Scientist: The target is a carrier domain-containing protein from Eisenbergiella.

Target sequence: MMEKNIEKKVFNIFNKFVSGDRLDLLWNKERDSCLTSEIWGFSALDMLVLYFEIEKEFNIKAESYMVLEYGFSTVNKILRILQGGEVKG

Starting antibody Fv, numbered sequentially along each chain: VH: EVQLVQSGAEVKKPGDSLKISCKGSGYTFTDDYWGWVRQKPGKGLEWMGIILPEFSYKRYSPSSLGQVSISVDKSISTAYLQWSSLKASDTAMYYCARLQLTQVGGRPTLYIEYWGQGTLVTVSS VL: QSVLTQPPSVSAAPGQKVTISCSGSNSNIGRMSVSWYQQLPETAPKLLIYENSNRPSGIPDRFSGSKSGTSATLGITGLQTGDEADYYCGTDDHSSVLIVFGTGTKVTVL

Here is the predicted structure of the unmutated complex.
């Protein structure tokens, strides 16, 4: 339930970048594909804004370029960080 | 109405330090995105760098990295450009910029929405 | 620093049309939005076009922008003496958050 709520929130953030049917296709088939690859097509600006939206939504703080480049490179990596990270309670 | 008012012209010598400022005013600034643009005498526009304080994000152009420092004081809506040691090649007009970051059609876009009036910096040997 | 290439100058008589090209690559114009800036003599630049073709409030519709492939074009119809200025295209770089300007085009009204 909580993991599904996190995934729904991340999906809604992605919907700002990739619309409707295209997002559904990518979400179902390409969660392990690099966001900056031609499949997802995110620019450096897209990645910065995505990172900010996730930081704001989940109240995380990660200024490291390594988190931006390694931890946020795919949908599944983002979900793994958010589901296993700061939500210990 | 947005206005960007920059500090006055400077005449300096090589090796001097300098900090110039740009104060923003106007209605609702939901984002605090600043940049600096250099224009050497008789030349075109050259991007120097960006600062997004809410995101703790800075990015300098290759020619500016290690040469200047960009900073913001959010409490007074003021951006700064600072040199620790000026060179004669730093002679230029310096414009501050307020950036707009929008997401229309699914992709973020970035452009300069407002420009300051410029600060002329002259560094003579 | 990567630059976008523009013609150094264009000219036309009052009332006529000029176009200004801005040539880039797939790492900038091909994937990123283009903006245009007007710099009147001895003044700061001003935003003229954003997001390839949009005009901010106060910019008349005789200024138009378009993009095709790795090139962008600024059009000015009904040319006026007050349009004598330098015009710069600008875009973000796909691989880093950096604005890249064109080389600039001086418009002269004959």
């Amino acid at each position: 339930m909580m993991e599904k709520n996190i995934e729904k929130k991340v999906f809604n953030i992605f919907n700002k970048f990739v619309s409707g049917d295209r997002l559904d296709l990518l979400w179902n088939k390409e969660r392990d594909s690099c966001l900056t690859s031609e499949i997802w097509g995110f620019s450096a600006l897209d990645m910065l804004v995505l990172y900010f939206e996730i930081e704001k939504e989940f109240n995380i703080k990660a200024e490291s370029y390594m988190v931006l480049e390694y931890g946020f490179s795919t949908v599944n990596k983002i979900l793994r960080i958010l589901q296993g990270g700061e939500v210990k309670g | 109405e947005v206005q960007l008012v920059q500090s006055g012209a400077e005449v300096k010598k090589p090796g001097d330090s300098l900090k110039i400022s740009c104060k923003g005013s106007g209605y609702t600034f939901t984002d605090d995105y600043w940049g600096w643009v250099r224009q050497k005498p008789g030349k075109g526009l050259e991007w120097m760098g960006i600062i997004l304080p809410e995101f703790s994000y800075k990015r300098y152009s290759p020619s500016s990295l290690g040469q200047v420092s960009i900073s913001v004081d959010k409490s007074i809506s003021t951006a700064y450009l600072q040199w620790s040691s000026l060179k004669a090649s730093d002679t230029a007009m310096y414009y501050c910029a307020r950036l707009q970051l929008t997401q229309v059609g699914g992709r973020p876009t970035l452009y300069i929405e407002y420009w300051g009036q410029g600060t002329l910096v002259t560094v003579s040997s | 620093q990567s630059v976008l290439t523009q013609p150094p100058s264009v000219s036309a008589a009052p009332g006529q049309k000029v176009t200004i090209s801005c040539s880039g690559s797939n790492s900038n114009i091909g994937r990123m939005s283009v903006s245009w800036y007007q710099q009147l003599p001895e003044t700061a630049p001003k935003l003229l076009i954003y997001e390839n073709s949009n005009r901010p409030s106060g910019i008349p519709d005789r200024f138009s922008g378009s993009k095709s492939g790795t090139s962008a074009t600024l059009g000015i119809t009904g040319l006026q003496t007050g349009d004598e200025a330098d015009y710069y295209c600008g875009t973000d770089d796909h691989s880093s958050v950096l604005i890249v300007f064109g080389t600039g085009t001086k418009v002269t009204v004959l």

Colleague: All structures and binding effects here come from computation, not measurement.

Scientist: With H: and L: marking the antibody's heavy and light chains, and target residues unprefixed, the first round is H:p.Phe55Tyr/L:p.His94Glu/L:p.Ser96Val. H:Phe55 rests on Phe52, L:His94 lies against Ser43 and hydrogen-bonds with Ala44 backbone to backbone, and L:Ser96 grazes Ala44. What happens?

Colleague: It ranks far worse than the start. No reliable binding pose emerges, so no single change can be blamed.

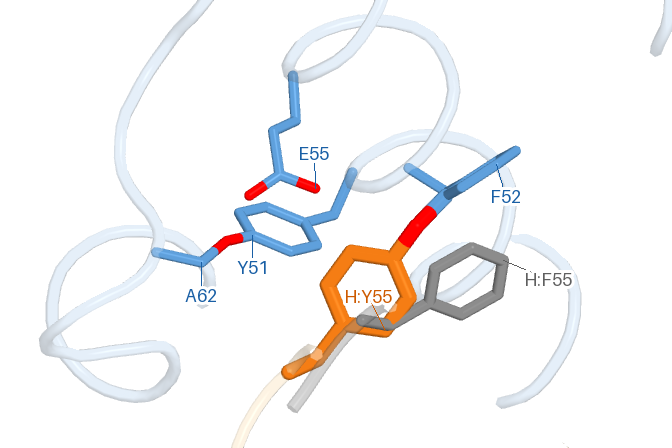
H:p.Phe55Tyr near Phe52 and Glu55, with the old side chain gray, the new one orange and target residues blue. The close-ups each come from a single predicted structure, whose polar contacts are dashed; some don't hold up in repeat predictions, and the text doesn't count them.

Scientist: Next is H:p.Leu101Pro/L:p.Asp92Ser. H:Leu101, in CDR-H3, packs against Leu45 and Val49, while L:Asp92 just brushes Leu45.

Colleague: The pair is predicted to diminish binding sharply, and the pose is uncertain. Proline may shorten the hydrophobic reach and strain the loop, though the serine could also contribute.

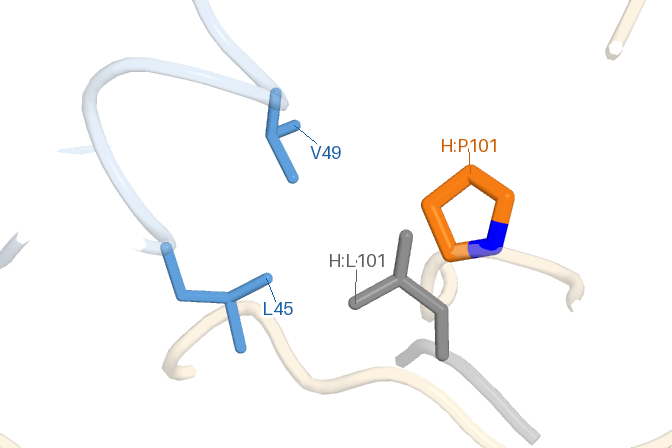
H:p.Leu101Pro beside Leu45 and Val49.

Scientist: What about H:p.Gly106Ala/L:p.Val97Leu? H:Gly106 skims Lys16 and Phe17, and L:Val97 sits against Ala44 and Leu45.

Colleague: That ranks far worse, with no dependable pose. Both side chains grow, so crowding is possible, but no contacts confirm it.

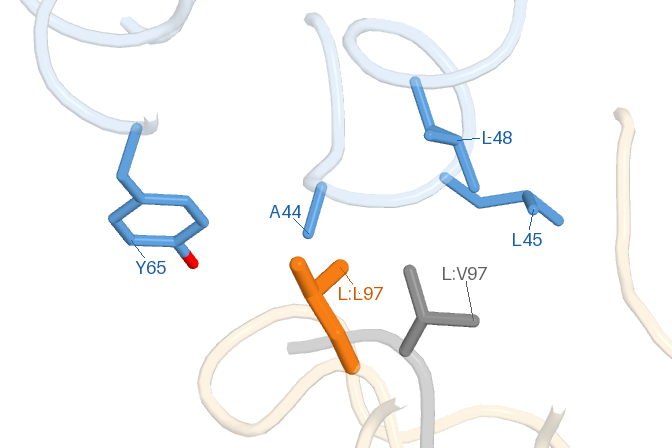
L:p.Val97Leu laid onto the earlier pose, near Ala44, Leu45 and Leu48.

Scientist: In H:p.Thr109Leu/L:p.Asp92Glu, both original residues only graze Leu45.

Colleague: The ranking is essentially unchanged, so the start remains the working design. Both replacements stay marginal to Leu45. H:Glu54 gains contact with Phe52 and H:Arg107 hydrogen-bonds to the Phe17 backbone, without evident benefit.

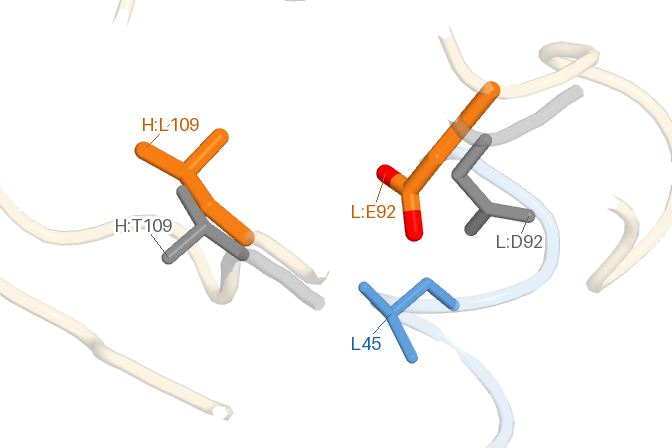
H:p.Thr109Leu/L:p.Asp92Glu around Leu45.

Scientist: And H:p.Leu101Val/L:p.Asp92Ser/L:p.Val97Thr? H:Leu101 covers Leu45 and Val49, L:Asp92 brushes Leu45, and L:Val97 meets Ala44 and Leu45.

Colleague: It ranks worse and cannot be placed confidently. A shorter side chain and a more polar one might weaken the greasy cover over Leu45, but their effects cannot be separated from the serine's.

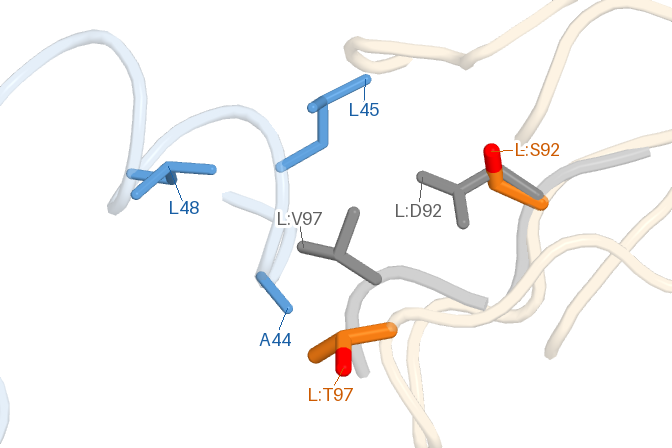
L:p.Val97Thr/L:p.Asp92Ser laid onto the earlier pose, near Ala44, Leu45 and Leu48.

Scientist: Take H:p.Phe55Tyr alone, where the CDR-H2 ring rests on Phe52.

Colleague: Predicted binding holds about level, and the change is not kept. Tyrosine preserves that contact and reaches Glu55, while L:Met32 picks up Leu45. The hydroxyl seems tolerated, which points to the light-chain changes, or the combination, in round one.

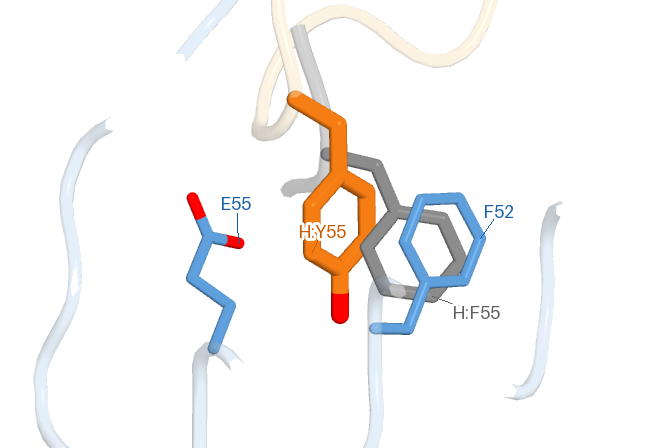
H:p.Phe55Tyr with Phe52 and Glu55.

Scientist: Now H:p.Phe55Tyr/H:p.Pro108Tyr/L:p.Ser96Gly. H:Phe55 touches Phe52, H:Pro108 nestles among Phe17, Leu45, Asp46 and Val49, and L:Ser96 skims Ala44.

Colleague: This ranks better and becomes the working design. H:Tyr108 packs against Phe17, Leu45 and Val49 and makes a backbone hydrogen bond to Asp46, and H:Leu110 now meets Leu45. The other two contacts persist. A large ring plausibly suits that hydrophobic patch, though L:Gly96 or the combination may share the credit.

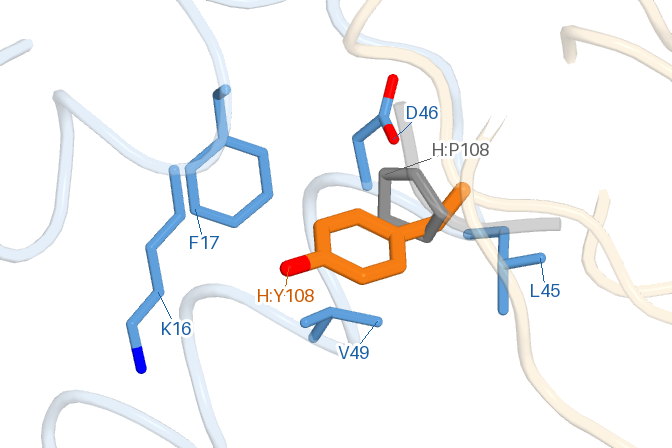
H:p.Pro108Tyr among Phe17, Leu45, Asp46 and Val49.

Scientist: From there, how does H:p.Leu52Gln/H:p.Tyr55Phe/H:p.Gly106Asp fare? H:Leu52 and H:Tyr55 both lean on Phe52, and H:Gly106 lightly touches Phe17 and Asp46.

Colleague: Far worse in rank, with no trustworthy pose. Phenylalanine served about as well as tyrosine earlier, so suspicion falls on polar glutamine beside Phe52 or on an aspartate repelling Asp46.

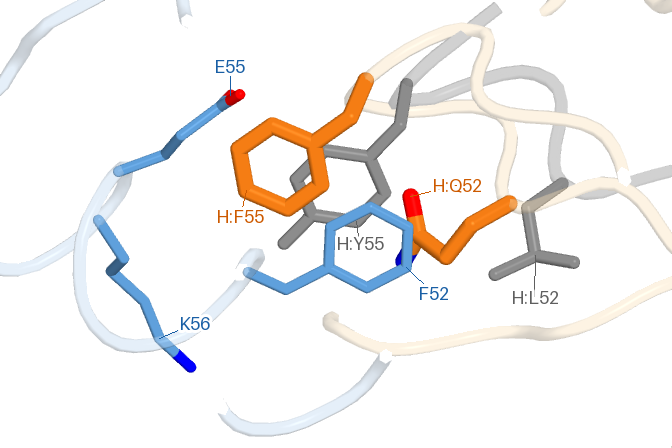
H:p.Tyr55Phe/H:p.Leu52Gln near Phe52, Glu55 and Lys56.

Scientist: Consider H:p.Leu101Arg/L:p.Gly96Ala. The leucine lies on Leu45 and Val49, and the glycine hardly reaches Ala44.

Colleague: These are predicted to diminish binding greatly, leaving the pose unresolved. Burying a charge against two aliphatic residues is probably costly, although the alanine is not tested alone.

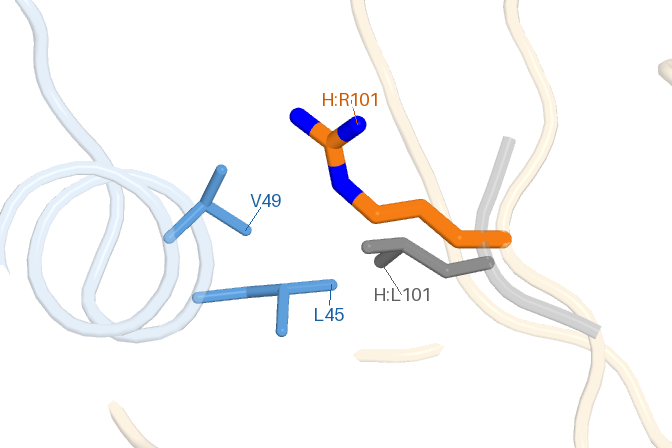
H:p.Leu101Arg laid onto the earlier pose, beside Leu45 and Val49.

Scientist: Then H:p.Gly106Tyr/H:p.Tyr108Leu/L:p.His94Glu. H:Gly106 skims Phe17 and Asp46, H:Tyr108 covers Phe17, Leu45 and Val49 and bonds to Asp46, and L:His94 engages Ser43 and Ala44.

Colleague: The combination ranks worse. H:Tyr106 spreads over Phe17, Val18 and Ser19, and L:Glu94 retains the Ser43 and Ala44 contacts. H:Leu108 keeps the hydrophobic partners but loses the Asp46 bond. That loss, or the added negative charge, could be responsible.

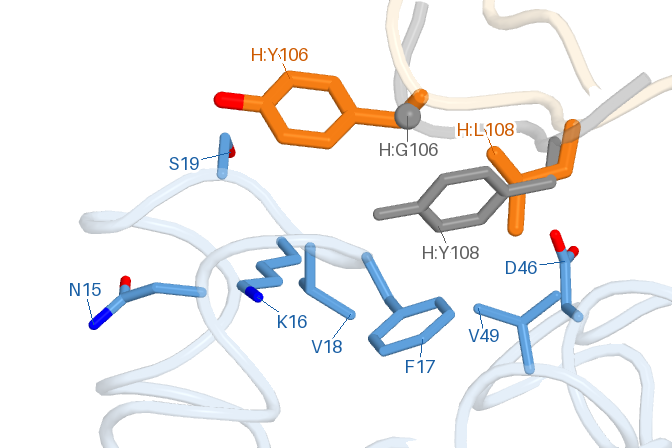
H:p.Tyr108Leu/H:p.Gly106Tyr near Phe17, Val18, Ser19, Asp46 and Val49.

Scientist: What does H:p.Gly106Tyr do by itself, replacing that faint touch on Phe17 and Asp46?

Colleague: It is predicted to boost binding and joins the working design. The ring lies along Lys16, Phe17, Val18 and Ser19, at a helix end and the following loop, apparently covering surface that glycine leaves bare. The previous setback therefore probably involves H:Leu108, L:Glu94 or both.

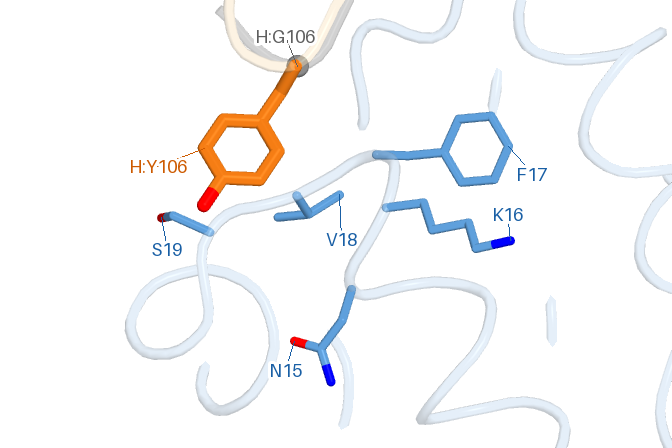
H:p.Gly106Tyr along Lys16, Phe17, Val18 and Ser19.

Scientist: Next comes H:p.Leu110Glu/L:p.Ser95Gly. H:Leu110 presses on Leu45, and L:Ser95 brushes Ala44.

Colleague: It ranks much worse. H:Glu110 still meets Leu45, but L:Gly95 has no stable contact and L:Val97 loses Ala44. A carboxylate against leucine is a likely penalty, and glycine may also loosen CDR-L3.

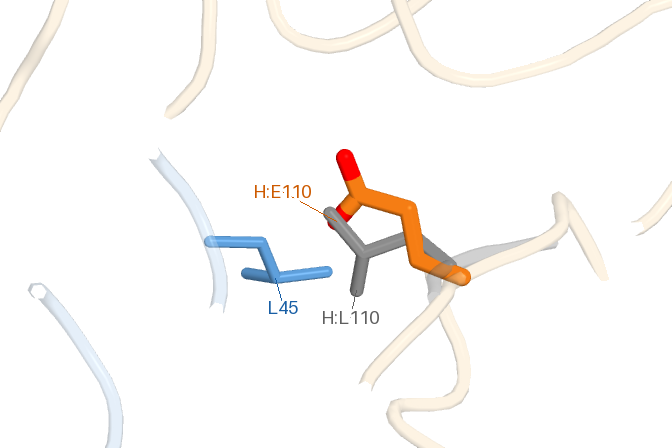
H:p.Leu110Glu against Leu45.

Scientist: And H:p.Tyr33Phe/L:p.Asp93Glu? H:Tyr33, in CDR-H1, grazes Phe52, while L:Asp93 has no lasting target contact.

Colleague: The pair ranks better, and both carry forward. H:Phe33 settles on Leu48, though L:Glu93 still makes no lasting contact. Elsewhere H:Tyr55 hydrogen-bonds to Glu55 and L:Arg31 forms a salt bridge with Glu38. Shedding the hydroxyl may suit nonpolar Leu48, but the glutamate could act indirectly.

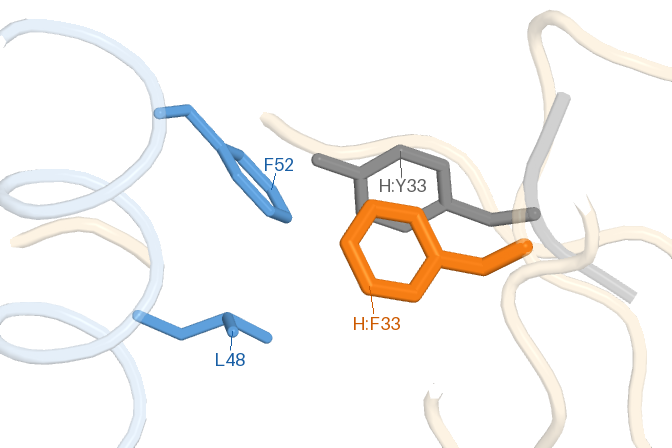
H:p.Tyr33Phe near Leu48 and Phe52.

Scientist: How about H:p.Lys58Ile/H:p.Thr109Gln? H:Lys58 makes no consistent target contact, and H:Thr109 skims Leu45.

Colleague: Together they are predicted to diminish binding. Neither position's contacts change, yet L:Met32 slips off Ser43. The contacts offer no clear explanation.

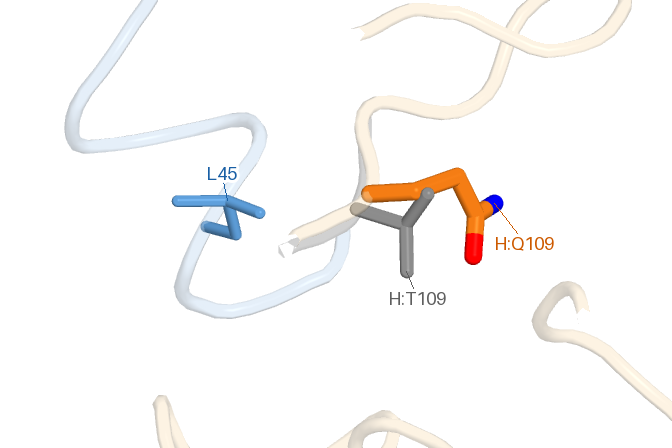
H:p.Thr109Gln near Leu45.

Scientist: Now H:p.Arg107Lys. The arginine hydrogen-bonds to the Gly41 backbone and forms a salt bridge with Asp46.

Colleague: It ranks about the same, so arginine stays. Lysine makes both interactions, suggesting that either long, positive side chain can serve.

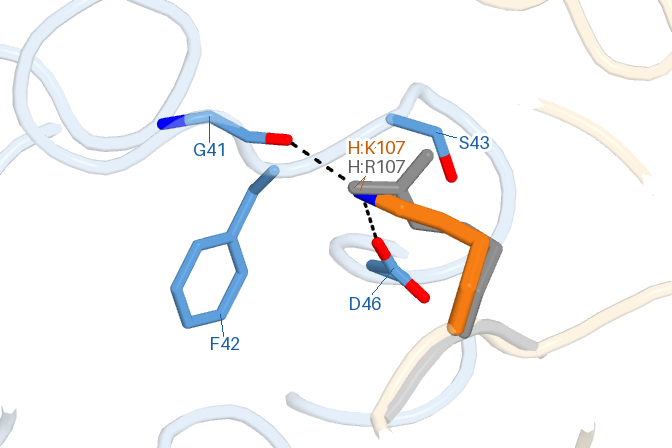
H:p.Arg107Lys with Gly41, Phe42, Ser43 and Asp46.

Scientist: What of H:p.Leu52His, where the leucine packs against Phe52?

Colleague: Predicted binding is greatly diminished. Histidine still touches Phe52, and H:Arg59 gains a salt bridge with Glu69. However, H:Tyr55 loses its bond to Glu55, L:His94 loses one to the Gly41 backbone, and L:Val97 leaves Leu45. The flat, polar ring may fit poorly and shift the whole interface.

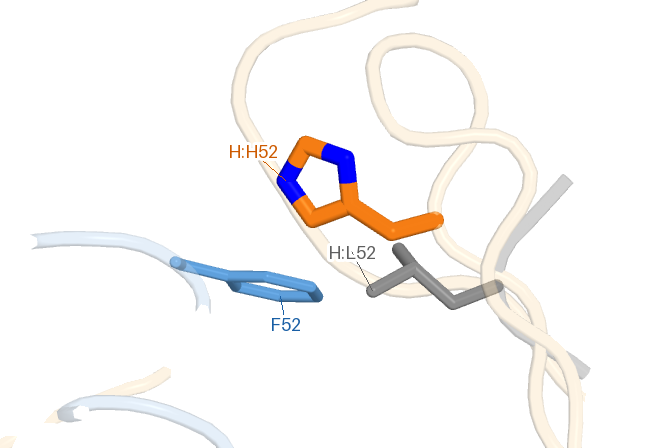
H:p.Leu52His against Phe52.

Scientist: Take H:p.Tyr55Glu/H:p.Thr109Met/L:p.Val97Met. H:Tyr55 lies on Phe52 and Glu55 and bonds to the latter, H:Thr109 brushes Leu45, and L:Val97 sits on Ala44 and Leu45.

Colleague: This ranks worse. H:Glu55 keeps Phe52 but puts negative charge near the target's Glu55. H:Met109 remains peripheral, and L:Met97 trades Ala44 for Leu48. Repulsion replacing a hydrogen bond is a plausible cause, though it is not isolated.

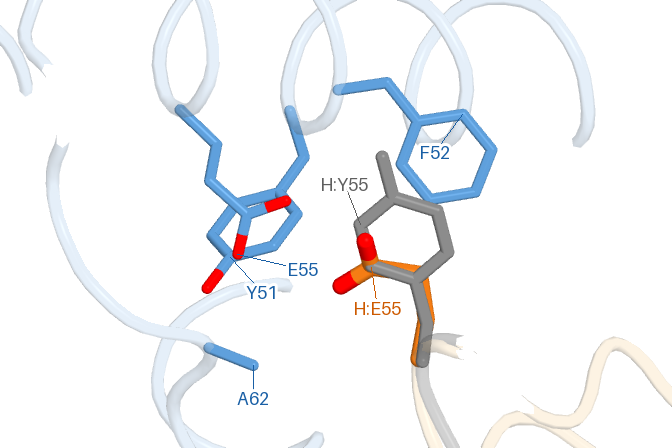
H:p.Tyr55Glu near Tyr51, Phe52 and Glu55.

Scientist: And H:p.Tyr106Ser, at the ring spanning Lys16 through Ser19?

Colleague: That is predicted to diminish binding. Serine touches Phe17 and hydrogen-bonds to its backbone but gives up the other neighbors. H:Phe33 also loses Leu48, and H:Tyr55 its Glu55 bond. Broad coverage seems to matter more here than one hydrogen bond.

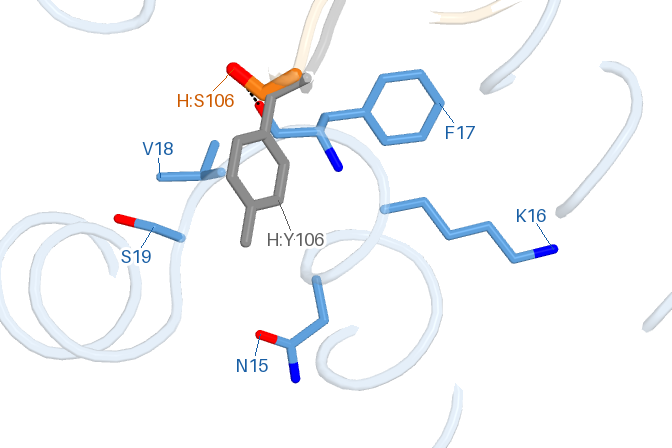
H:p.Tyr106Ser beside Lys16, Phe17, Val18 and Ser19.

Scientist: Which design is best overall?

Colleague: The working design from round thirteen, carrying H:p.Tyr33Phe/H:p.Phe55Tyr/H:p.Gly106Tyr/H:p.Pro108Tyr/L:p.Asp93Glu/L:p.Ser96Gly. It ranks far better than the start, and its interface is predicted with confidence.

Its sequences are: VH: EVQLVQSGAEVKKPGDSLKISCKGSGYTFTDDFWGWVRQKPGKGLEWMGIILPEYSYKRYSPSSLGQVSISVDKSISTAYLQWSSLKASDTAMYYCARLQLTQVGYRYTLYIEYWGQGTLVTVSS VL: QSVLTQPPSVSAAPGQKVTISCSGSNSNIGRMSVSWYQQLPETAPKLLIYENSNRPSGIPDRFSGSKSGTSATLGITGLQTGDEADYYCGTDEHSGVLIVFGTGTKVTVL

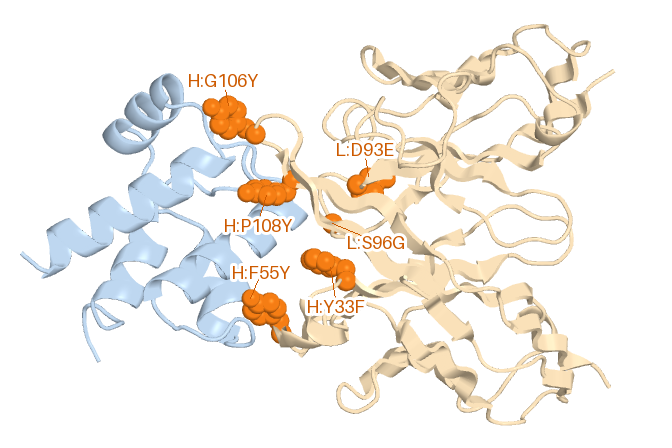
The final complex, with the target pale blue, the binder pale orange and side chains that differ from the start as orange spheres.

Scientist: So what does this target want from a binder?

Colleague: The predictions favor hydrophobic cover over its helical face. H:Leu101, H:Tyr108, H:Leu110 and L:Val97 surround Leu45, H:Phe33 and H:Tyr57 meet Leu48, and H:Leu52 and an aromatic ring at H:55 meet Phe52. The best-supported single gain is tyrosine at H:106, stretching from Lys16 to Ser19.

Around that core, they favor arginine or lysine at H:107 for Asp46 and Gly41. The best model also has H:Gln103 bonding to the Lys16 backbone, L:His94 to the Gly41 and Ala44 backbones, H:Tyr55 to Glu55, and L:Arg31 pairing with Glu38.

They disfavor histidine at H:52 and small residues at H:106. More tentatively, since those changes come in groups, they argue against replacing H:Leu101 or L:Val97, putting charge against Leu45, or placing an acidic side chain beside Asp46 or Glu55.